# Side-chain changes in a minibinder against a DM13 domain-containing protein

A phenylalanine on a helix of the target offers a broad aromatic surface at a site otherwise built from strands and loops. The target is a DM13 domain-containing protein from Microbacteriaceae, possibly a single domain of the full protein, and the binder is a helical minibinder of 66 residues.

Target sequence: MSAFEQQLPLTGQFVTQSTETVGSVEIARDSDGTIKATLTDFSTGTSPNLRLYLNEGGLVTNADGAWTTDAGRSYEIAPVMASASPQEVEIPGSNFMNEIHSVTVVDYTSPDFLHFGSAPLG

Starting binder sequence: QLLFDEDYDPEEAAEYQMVLLLHAFKVNNVSEEEQEEILSEVDDDMTGEERYLLLRKKRHEFEARR

In silico complex, binder last:
């Protein structure tokens, strides 16, 4: 059982980074053993290519006072919809993951790849 | 930042991307024939980094189709 799997369930509240992002997230194992992120009251900026990332780093503020994720791996999970709430996102490959301390919505659009918002997980 | 690891291991990253690709095949009901065609592009001589980049590219192309 990976470090990530042993942490479950995890919860958090989104904070805004480059684009207003609100809502809560729960990551838990369903009765069938599937691990899912459930986004509740969730809303973020519109983009055709938003993706959910799990991060080993928690949230910290940089020298400019903006939220960023601390050092560690990030795991690209799946596309996410900007305005569908509640929504469930299945998390494959959980056995590969180390301890997870935040989740980020990324606009996967070159060249900026903006981090719209993140939630510290606990 | 998309995927920055100070302790990046390309073989592990490639294994992880394969799991994600297979999941994408399942969610999108990809035929066995198309799965085999895509996977045939993986060469035994590839490094872990080469496999990681190829598999991630294929997964992204697939997810864009929905």
């Amino acid at each position: 059982m990976s470090a990530f799997e042993q942490q479950l369930p995890l919860t958090g509240q989104f904070v805004t980074q480059s684009t207003e992002t609100v809502g809560s997230v729960e990551i838990a194992r369903d009765s069938d053993g599937t691990i899912k992120a459930t986004l509740t009251d969730f809303s973020t900026g519109t983009s055709p290519n938003l993706r959910l990332y799990l991060n080993e780093g928690g949230l910290v503020t940089n020298a400019d006072g903006a939220w960023t994720t601390d050092a560690g791996r990030s795991y690209e999970i799946a596309p996410v919809m900007a305005s569908a709430s509640p929504q469930e996102v299945e998390i494959p490959g959980s056995n590969f993951m180390n301890e997870i301390h935040s989740v980020t919505v990324v606009d996967y659009t070159s060249p900026d790849f903006l981090h719209f918002g993140s939630a510290p997980l606990g | 930042q998309l995927l920055f690891d100070e302790d990046y291991d390309p073989e592990e990253a490639a294994e992880y991307q394969m799991v994600l690709l297979l999941h994408a095949f399942k969610v999108n009901n990809v035929s066995e024939e198309e799965q085999e065609e895509i996977l045939s592009e993986v060469d035994d001589d590839m490094t872990g980094e080469e496999r990681y980049l190829l598999l991630r590219k294929k997964r992204h192309e697939f997810e864009a189709r929905r």

Every structure and every change in binding described here is computed from a model of the interface, and none is measured.

That phenylalanine is target Phe96. In the starting design, Glu12, Glu15, Tyr16 and Val19 of binder helix 1 gather around it, while Leu20 and His23, further along the same helix, meet target Pro92. Binder helix 3 presents Arg59, His60 and Glu63 to a charged patch formed by target Arg51 and Glu76, and the binder's N-terminal loop runs past target Arg73. Each mutant is made from the best design so far, called the reference, and is compared with it. All mutations are in the binder.

1. Under H23V, the interface with the target is predicted to become weaker. In the reference, His23 on binder helix 1 forms a hydrogen bond with target Glu90 and rests against both that residue and target Pro92. Valine is shorter and has no polar side-chain group, so it could not keep the bond. The mutant cannot be placed on the target with confidence, which leaves this explanation an inference from the old contacts.

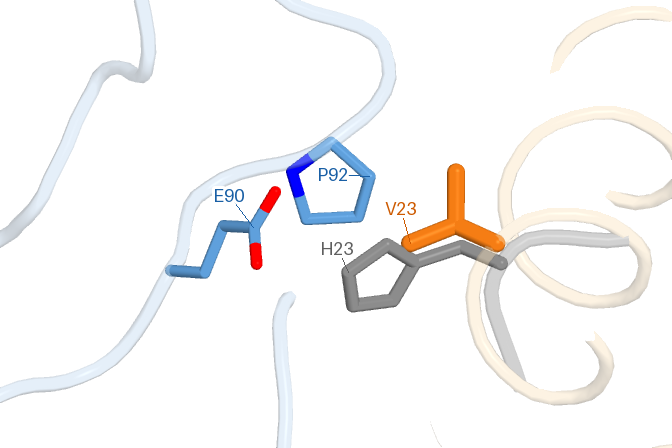
H23V laid onto the reference's pose beside target Glu90 and Pro92, with the old side chain in gray, the new one in orange and target residues in blue. Dashes in these pictures mark polar contacts in a single prediction; a bond that most other predictions lack is treated as absent in the text.

2. If the binder carries H23M, it is expected to bind the target less strongly. Methionine is longer and more flexible than valine, but it is no more able to donate a hydrogen bond to target Glu90. Again the modelled complex is too uncertain to show new contacts. Taken together, the two replacements suggest that a nonpolar side chain, short or long, is a poor substitute for the histidine ring.

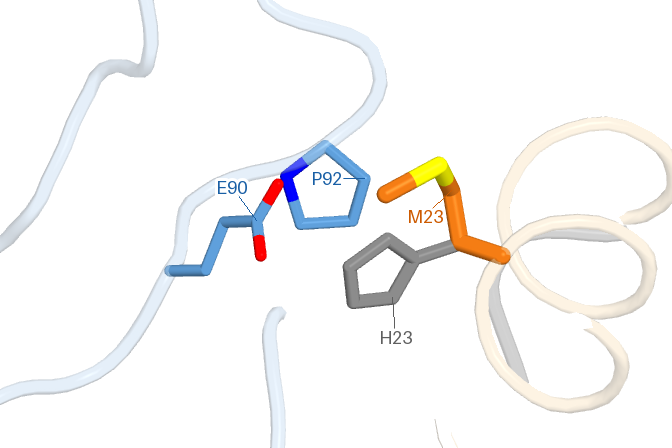
H23M laid onto the reference's pose, with target Glu90 and Pro92.

3. The predicted effect of E6D on binding is about neutral. Position 6 lies in the binder's N-terminal loop, and neither glutamate nor the shorter aspartate holds a lasting contact with the target here. Next door, binder Asp5 loses its salt bridge and packing with target Arg73, along with its hydrogen bond to that residue's backbone. Since the outcome hardly moves, those interactions may contribute little. The starting design remains the reference.

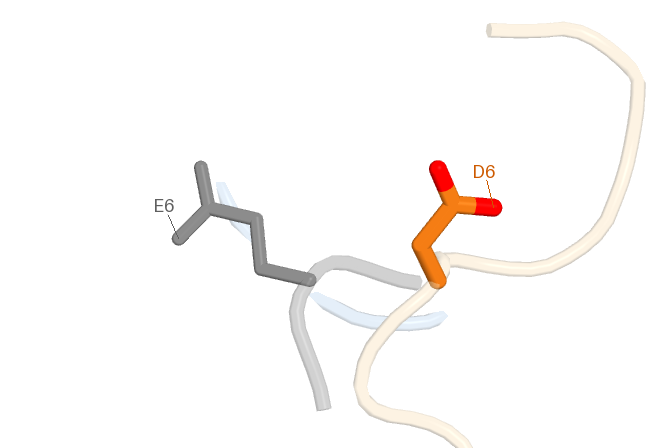
E6D, with the old binder laid onto the new pose and no target residue near enough to draw.

4. Under L20V, the modelled interface becomes much stronger. Both leucine and valine at this helix 1 position lean on target Pro92, so the contact stays hydrophobic while the side chain loses a carbon. Elsewhere, binder Arg59 gains a hydrogen bond to the backbone of target Ile77, and binder Asp5 loses its bond to the backbone of target Arg73. One plausible reading is that the compact valine lets the binder settle more comfortably against the target. L20V is carried forward, and this mutant becomes the reference.

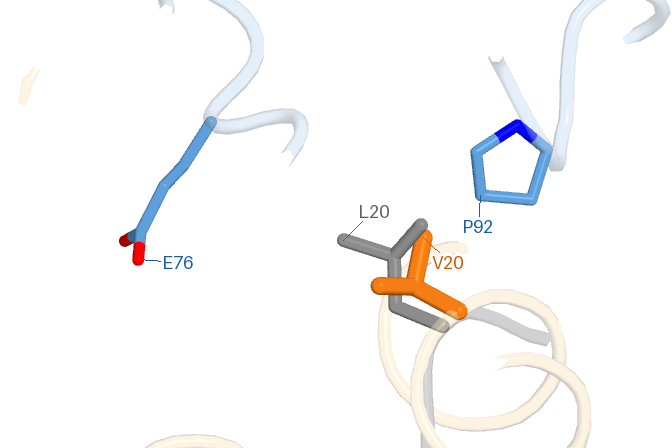
L20V, with target Glu76 and Pro92.

5. With E63D, the binder is predicted to hold the target less strongly. Glu63 on binder helix 3 forms a salt bridge with target Arg51, touches target Pro79 and lies near the like charge of target Glu76. Aspartate keeps all of these relationships and also presses against the arginine, so the contacts alone do not explain the loss. Its shorter reach may give the salt bridge a poorer geometry.

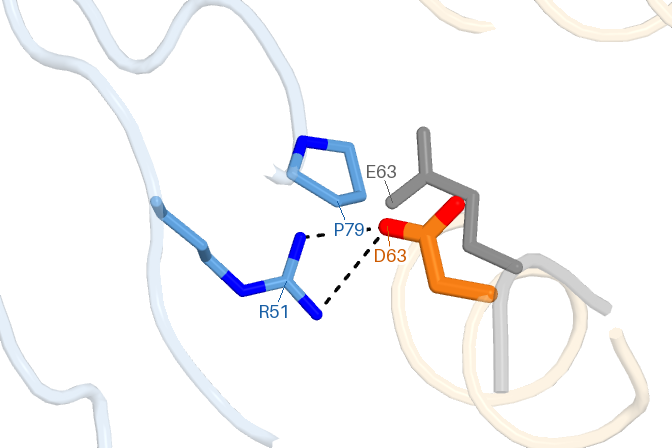
E63D, with target Arg51 and Pro79.

6. The computed effect of E15M on binding is negative. Glu15 on binder helix 1 lies against target Phe96, and methionine does the same, while binder Tyr8 picks up a contact with target Arg73. A nonpolar side chain beside an aromatic ring looks attractive on paper, and nothing in these contacts accounts for the decline. The glutamate may be useful because its carbon stem can touch the ring while its charged tip stays in water.

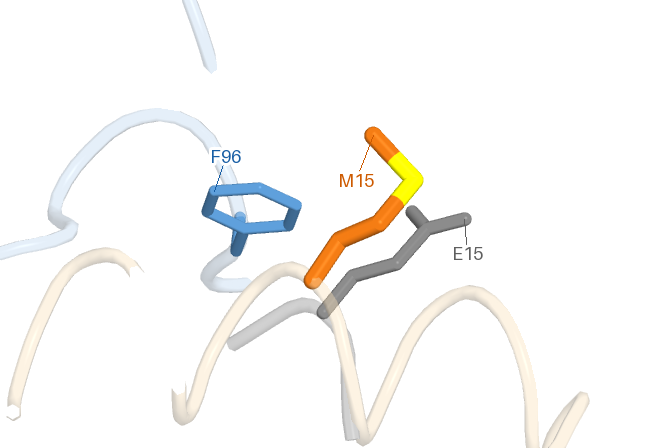
E15M, with target Phe96.

7. Under E12D, the interface is expected to weaken. Glu12, about a turn earlier on binder helix 1, also sits against target Phe96 in the reference, whereas aspartate only grazes the ring. The mutation preserves the charge and removes one methylene group, so lost reach is the likeliest cause. An acidic side chain can matter for its carbon atoms as well as for its charge.

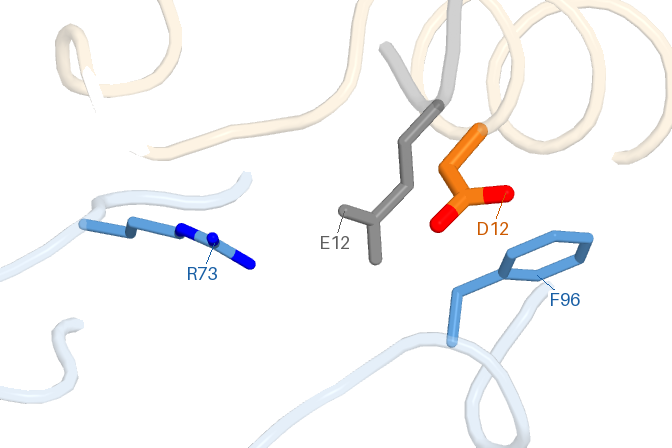
E12D, with target Arg73 and Phe96.

8. If the binder is changed by L3V, it is predicted to bind less strongly. Leu3 in the binder's N-terminal loop nestles against target Tyr53 and Ser74. With valine, that packing gives way to a hydrogen bond between its backbone and that of target Ser74. Binder Arg59 also comes against target Glu76 and bonds to its backbone. The new interactions apparently fail to repay the loss of leucine's nonpolar contact. The same substitution that helps at binder position 20 is unfavorable in these surroundings.

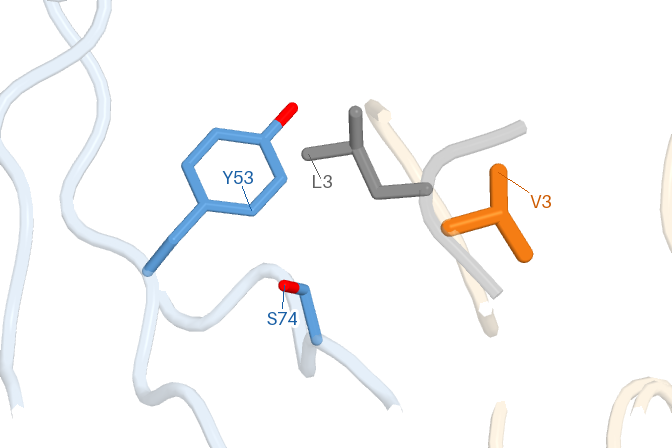
L3V, with target Tyr53 and Ser74.

9. The effect of V20K on modelled binding is strongly negative. Binder Val20 makes a nonpolar contact with target Pro92, which lysine abandons for a hydrogen bond to the backbone of target Glu76. The binder shifts on the target, and its Arg59 loses the bond to the backbone of target Ile77. A long, charged side chain seems not to fit here without disturbing the wider interface.

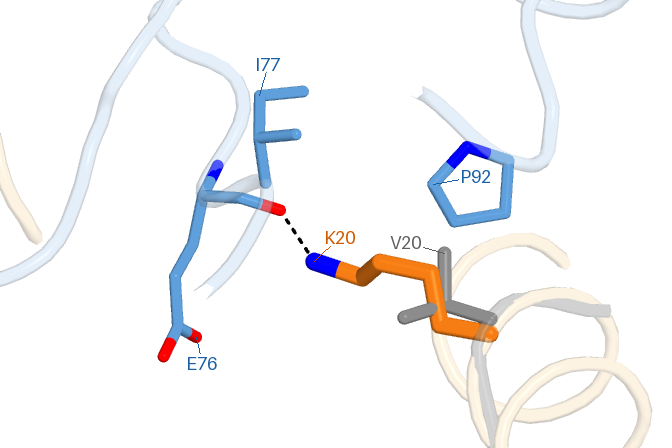
V20K, with target Glu76, Ile77 and Pro92.

10. Under V20M, the predicted interface becomes much weaker. Methionine keeps the contact with target Pro92 and extends to target Ile77, but binder Tyr16 loses touch with target Gly93. Because methionine is uncharged, charge cannot be the whole difficulty at this position. Leucine, lysine and methionine are all longer than valine and all fare far worse, which points to limited room.

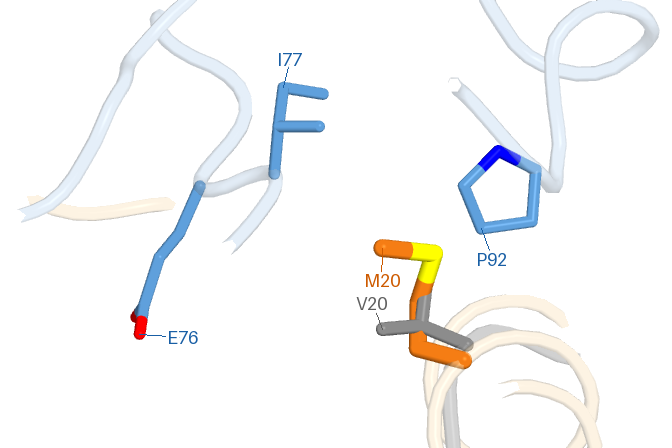
V20M, with target Glu76, Ile77 and Pro92.

11. A binder bearing R59A is expected to bind far less strongly. In the reference, Arg59 on binder helix 3 donates a hydrogen bond to the backbone of target Ile77, although it sits close to the positive charge of target Arg51. Alanine makes no persistent contact. Binder Arg56 now meets target Tyr108, and binder Glu63 is no longer close to the like charge of target Glu76, but these changes do not rescue the mutant. The reach and hydrogen bonding of binder Arg59 appear to outweigh any repulsion it suffers.

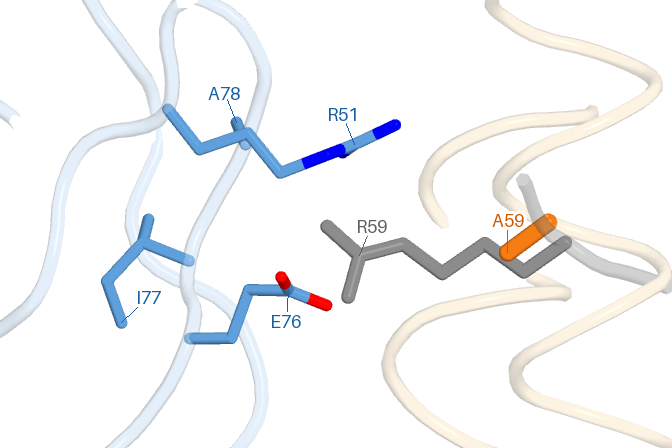
R59A, with target Arg51, Glu76, Ile77 and Ala78.

12. The effect of D9Y on binding is predicted to be negative. Asp9, in the binder loop leading into helix 1, has no stable contact with the target, whereas tyrosine lies against target Arg73. The added contact does not explain a loss. Aspartate often stabilizes the start of a helix, and its charge could attract the arginine from a distance, but both ideas are conjecture here.

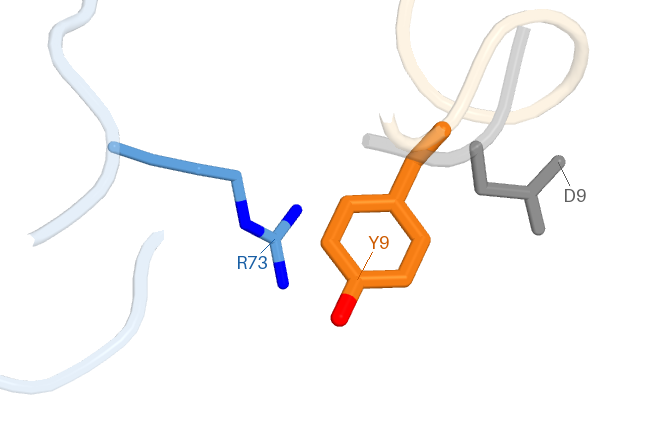
D9Y, with target Arg73.

13. Under E63A, the computed interface becomes far weaker. Alanine removes the carboxylate with which binder Glu63 pairs with target Arg51, along with most of the side chain that meets target Pro79. No reliable arrangement of the complex emerges, so the mutant's contacts are unknown. Shortening this acid to aspartate is costly and removing it is much more so, suggesting that both charge and length matter.

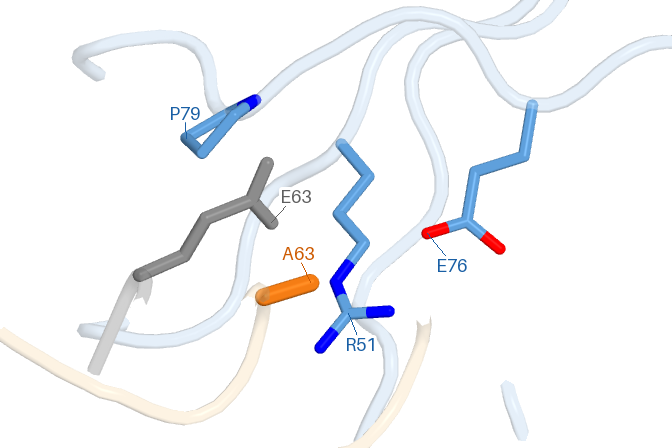
E63A, with target Arg51, Glu76 and Pro79.

14. If the binder carries Y8M, it is predicted to bind the target more strongly. Tyr8 in the binder's N-terminal loop has no consistent partner on the target, but methionine settles against target Arg73. Binder Glu6 now touches that arginine too, and binder Leu3 gains a contact with target Tyr75. The flexible methionine may follow the arginine's side chain more easily than a rigid ring does, letting the loop lie closer. Y8M joins L20V in the new reference.

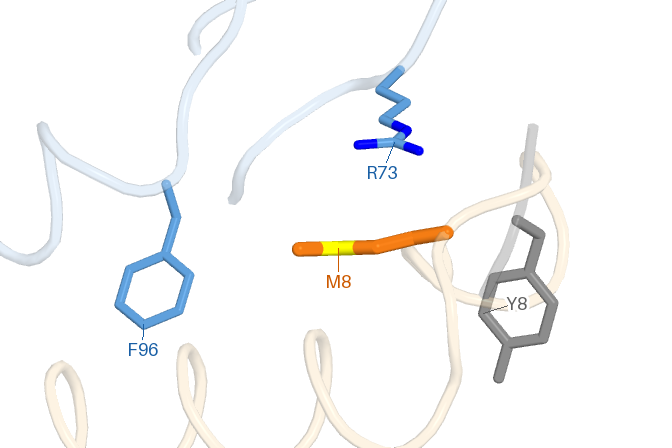
Y8M, with target Arg73 and Phe96.

15. The modelled effect of E37R on binding is negative. Position 37 is on binder helix 2, where neither glutamate nor arginine steadily engages the target. Even so, binder Leu3 loses its contact with target Tyr75, and binder Glu6 parts from target Arg73. The charge reversal may act indirectly on the loop, though the contacts do not show how.

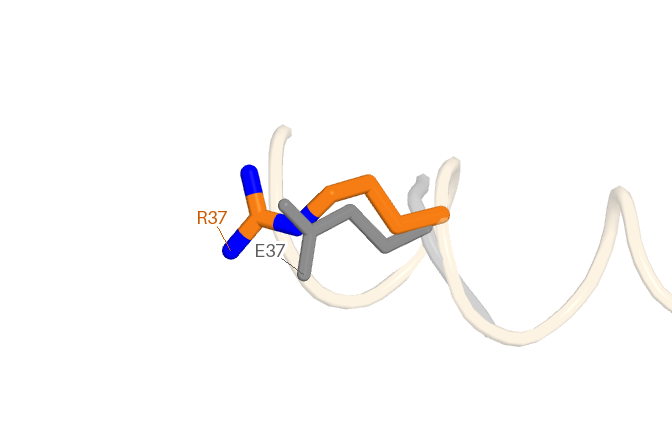
E37R, with no target residue near enough to draw.

16. Under H23V, now alongside L20V and Y8M, the interface is predicted to become much weaker. Valine still touches target Pro92, but the hydrogen bond and packing with target Glu90 disappear, and the binder shifts. Binder Met8 reaches target Tyr75, binder Glu12 forms a salt bridge with target Arg73, and binder Arg59 bonds to the backbone of target Glu76. Meanwhile, binder Leu3 leaves target Tyr75, and target Arg73 loses both its contact with binder Glu6 and its hydrogen bond to the backbone of binder Asp7. This agrees with the earlier mutants at position 23 and suggests that the histidine helps hold the binder in register.

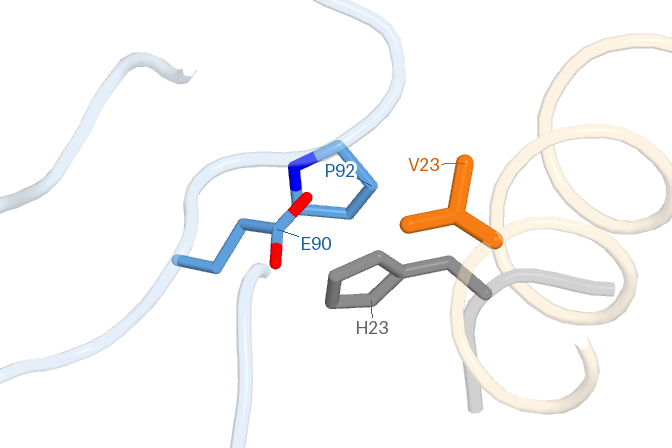
H23V, with target Glu90 and Pro92.

The best design overall is mutant 14, which combines L20V and Y8M. Its predicted binding is far better than that of the starting design, and its interface is modelled with confidence.

Final binder sequence: QLLFDEDMDPEEAAEYQMVVLLHAFKVNNVSEEEQEEILSEVDDDMTGEERYLLLRKKRHEFEARR

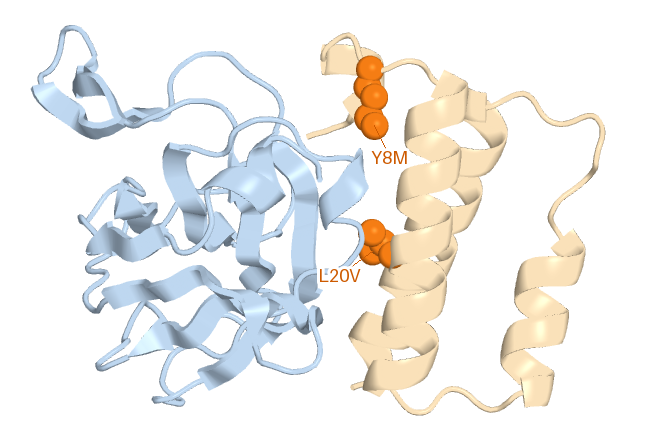
The whole final complex, with the target in pale blue, the binder in pale orange and the side chains changed by L20V and Y8M as orange spheres.

The predictions favor a binder that lays helix 1 across target Phe96 and Pro92 with closely fitted side chains. Beside the phenylalanine, they prefer glutamate to aspartate at binder position 12 and to methionine at position 15. Beside the proline, they favor a compact valine at binder position 20, and a histidine at position 23 that can hydrogen-bond to target Glu90. At the charged patch around target Arg51 and Glu76, they favor long, charged side chains on binder helix 3, namely arginine at 59 and glutamate at 63. Binder Tyr16, Val19 and His60 also sit in the interface, though no mutant tests them. In the binder's N-terminal loop, the preferred residues are leucine at 3, against target Tyr75, and methionine at 8, against target Arg73.

The predictions disfavor long side chains at binder position 20, nonpolar replacements at 23, and shortening at 3, 12, 59 or 63. They also argue for keeping binder Asp9 and Glu37, even though neither has a steady partner on the target. An extra contact is not enough reason to accept a mutation, since several mutants gain one and are still predicted to bind less strongly.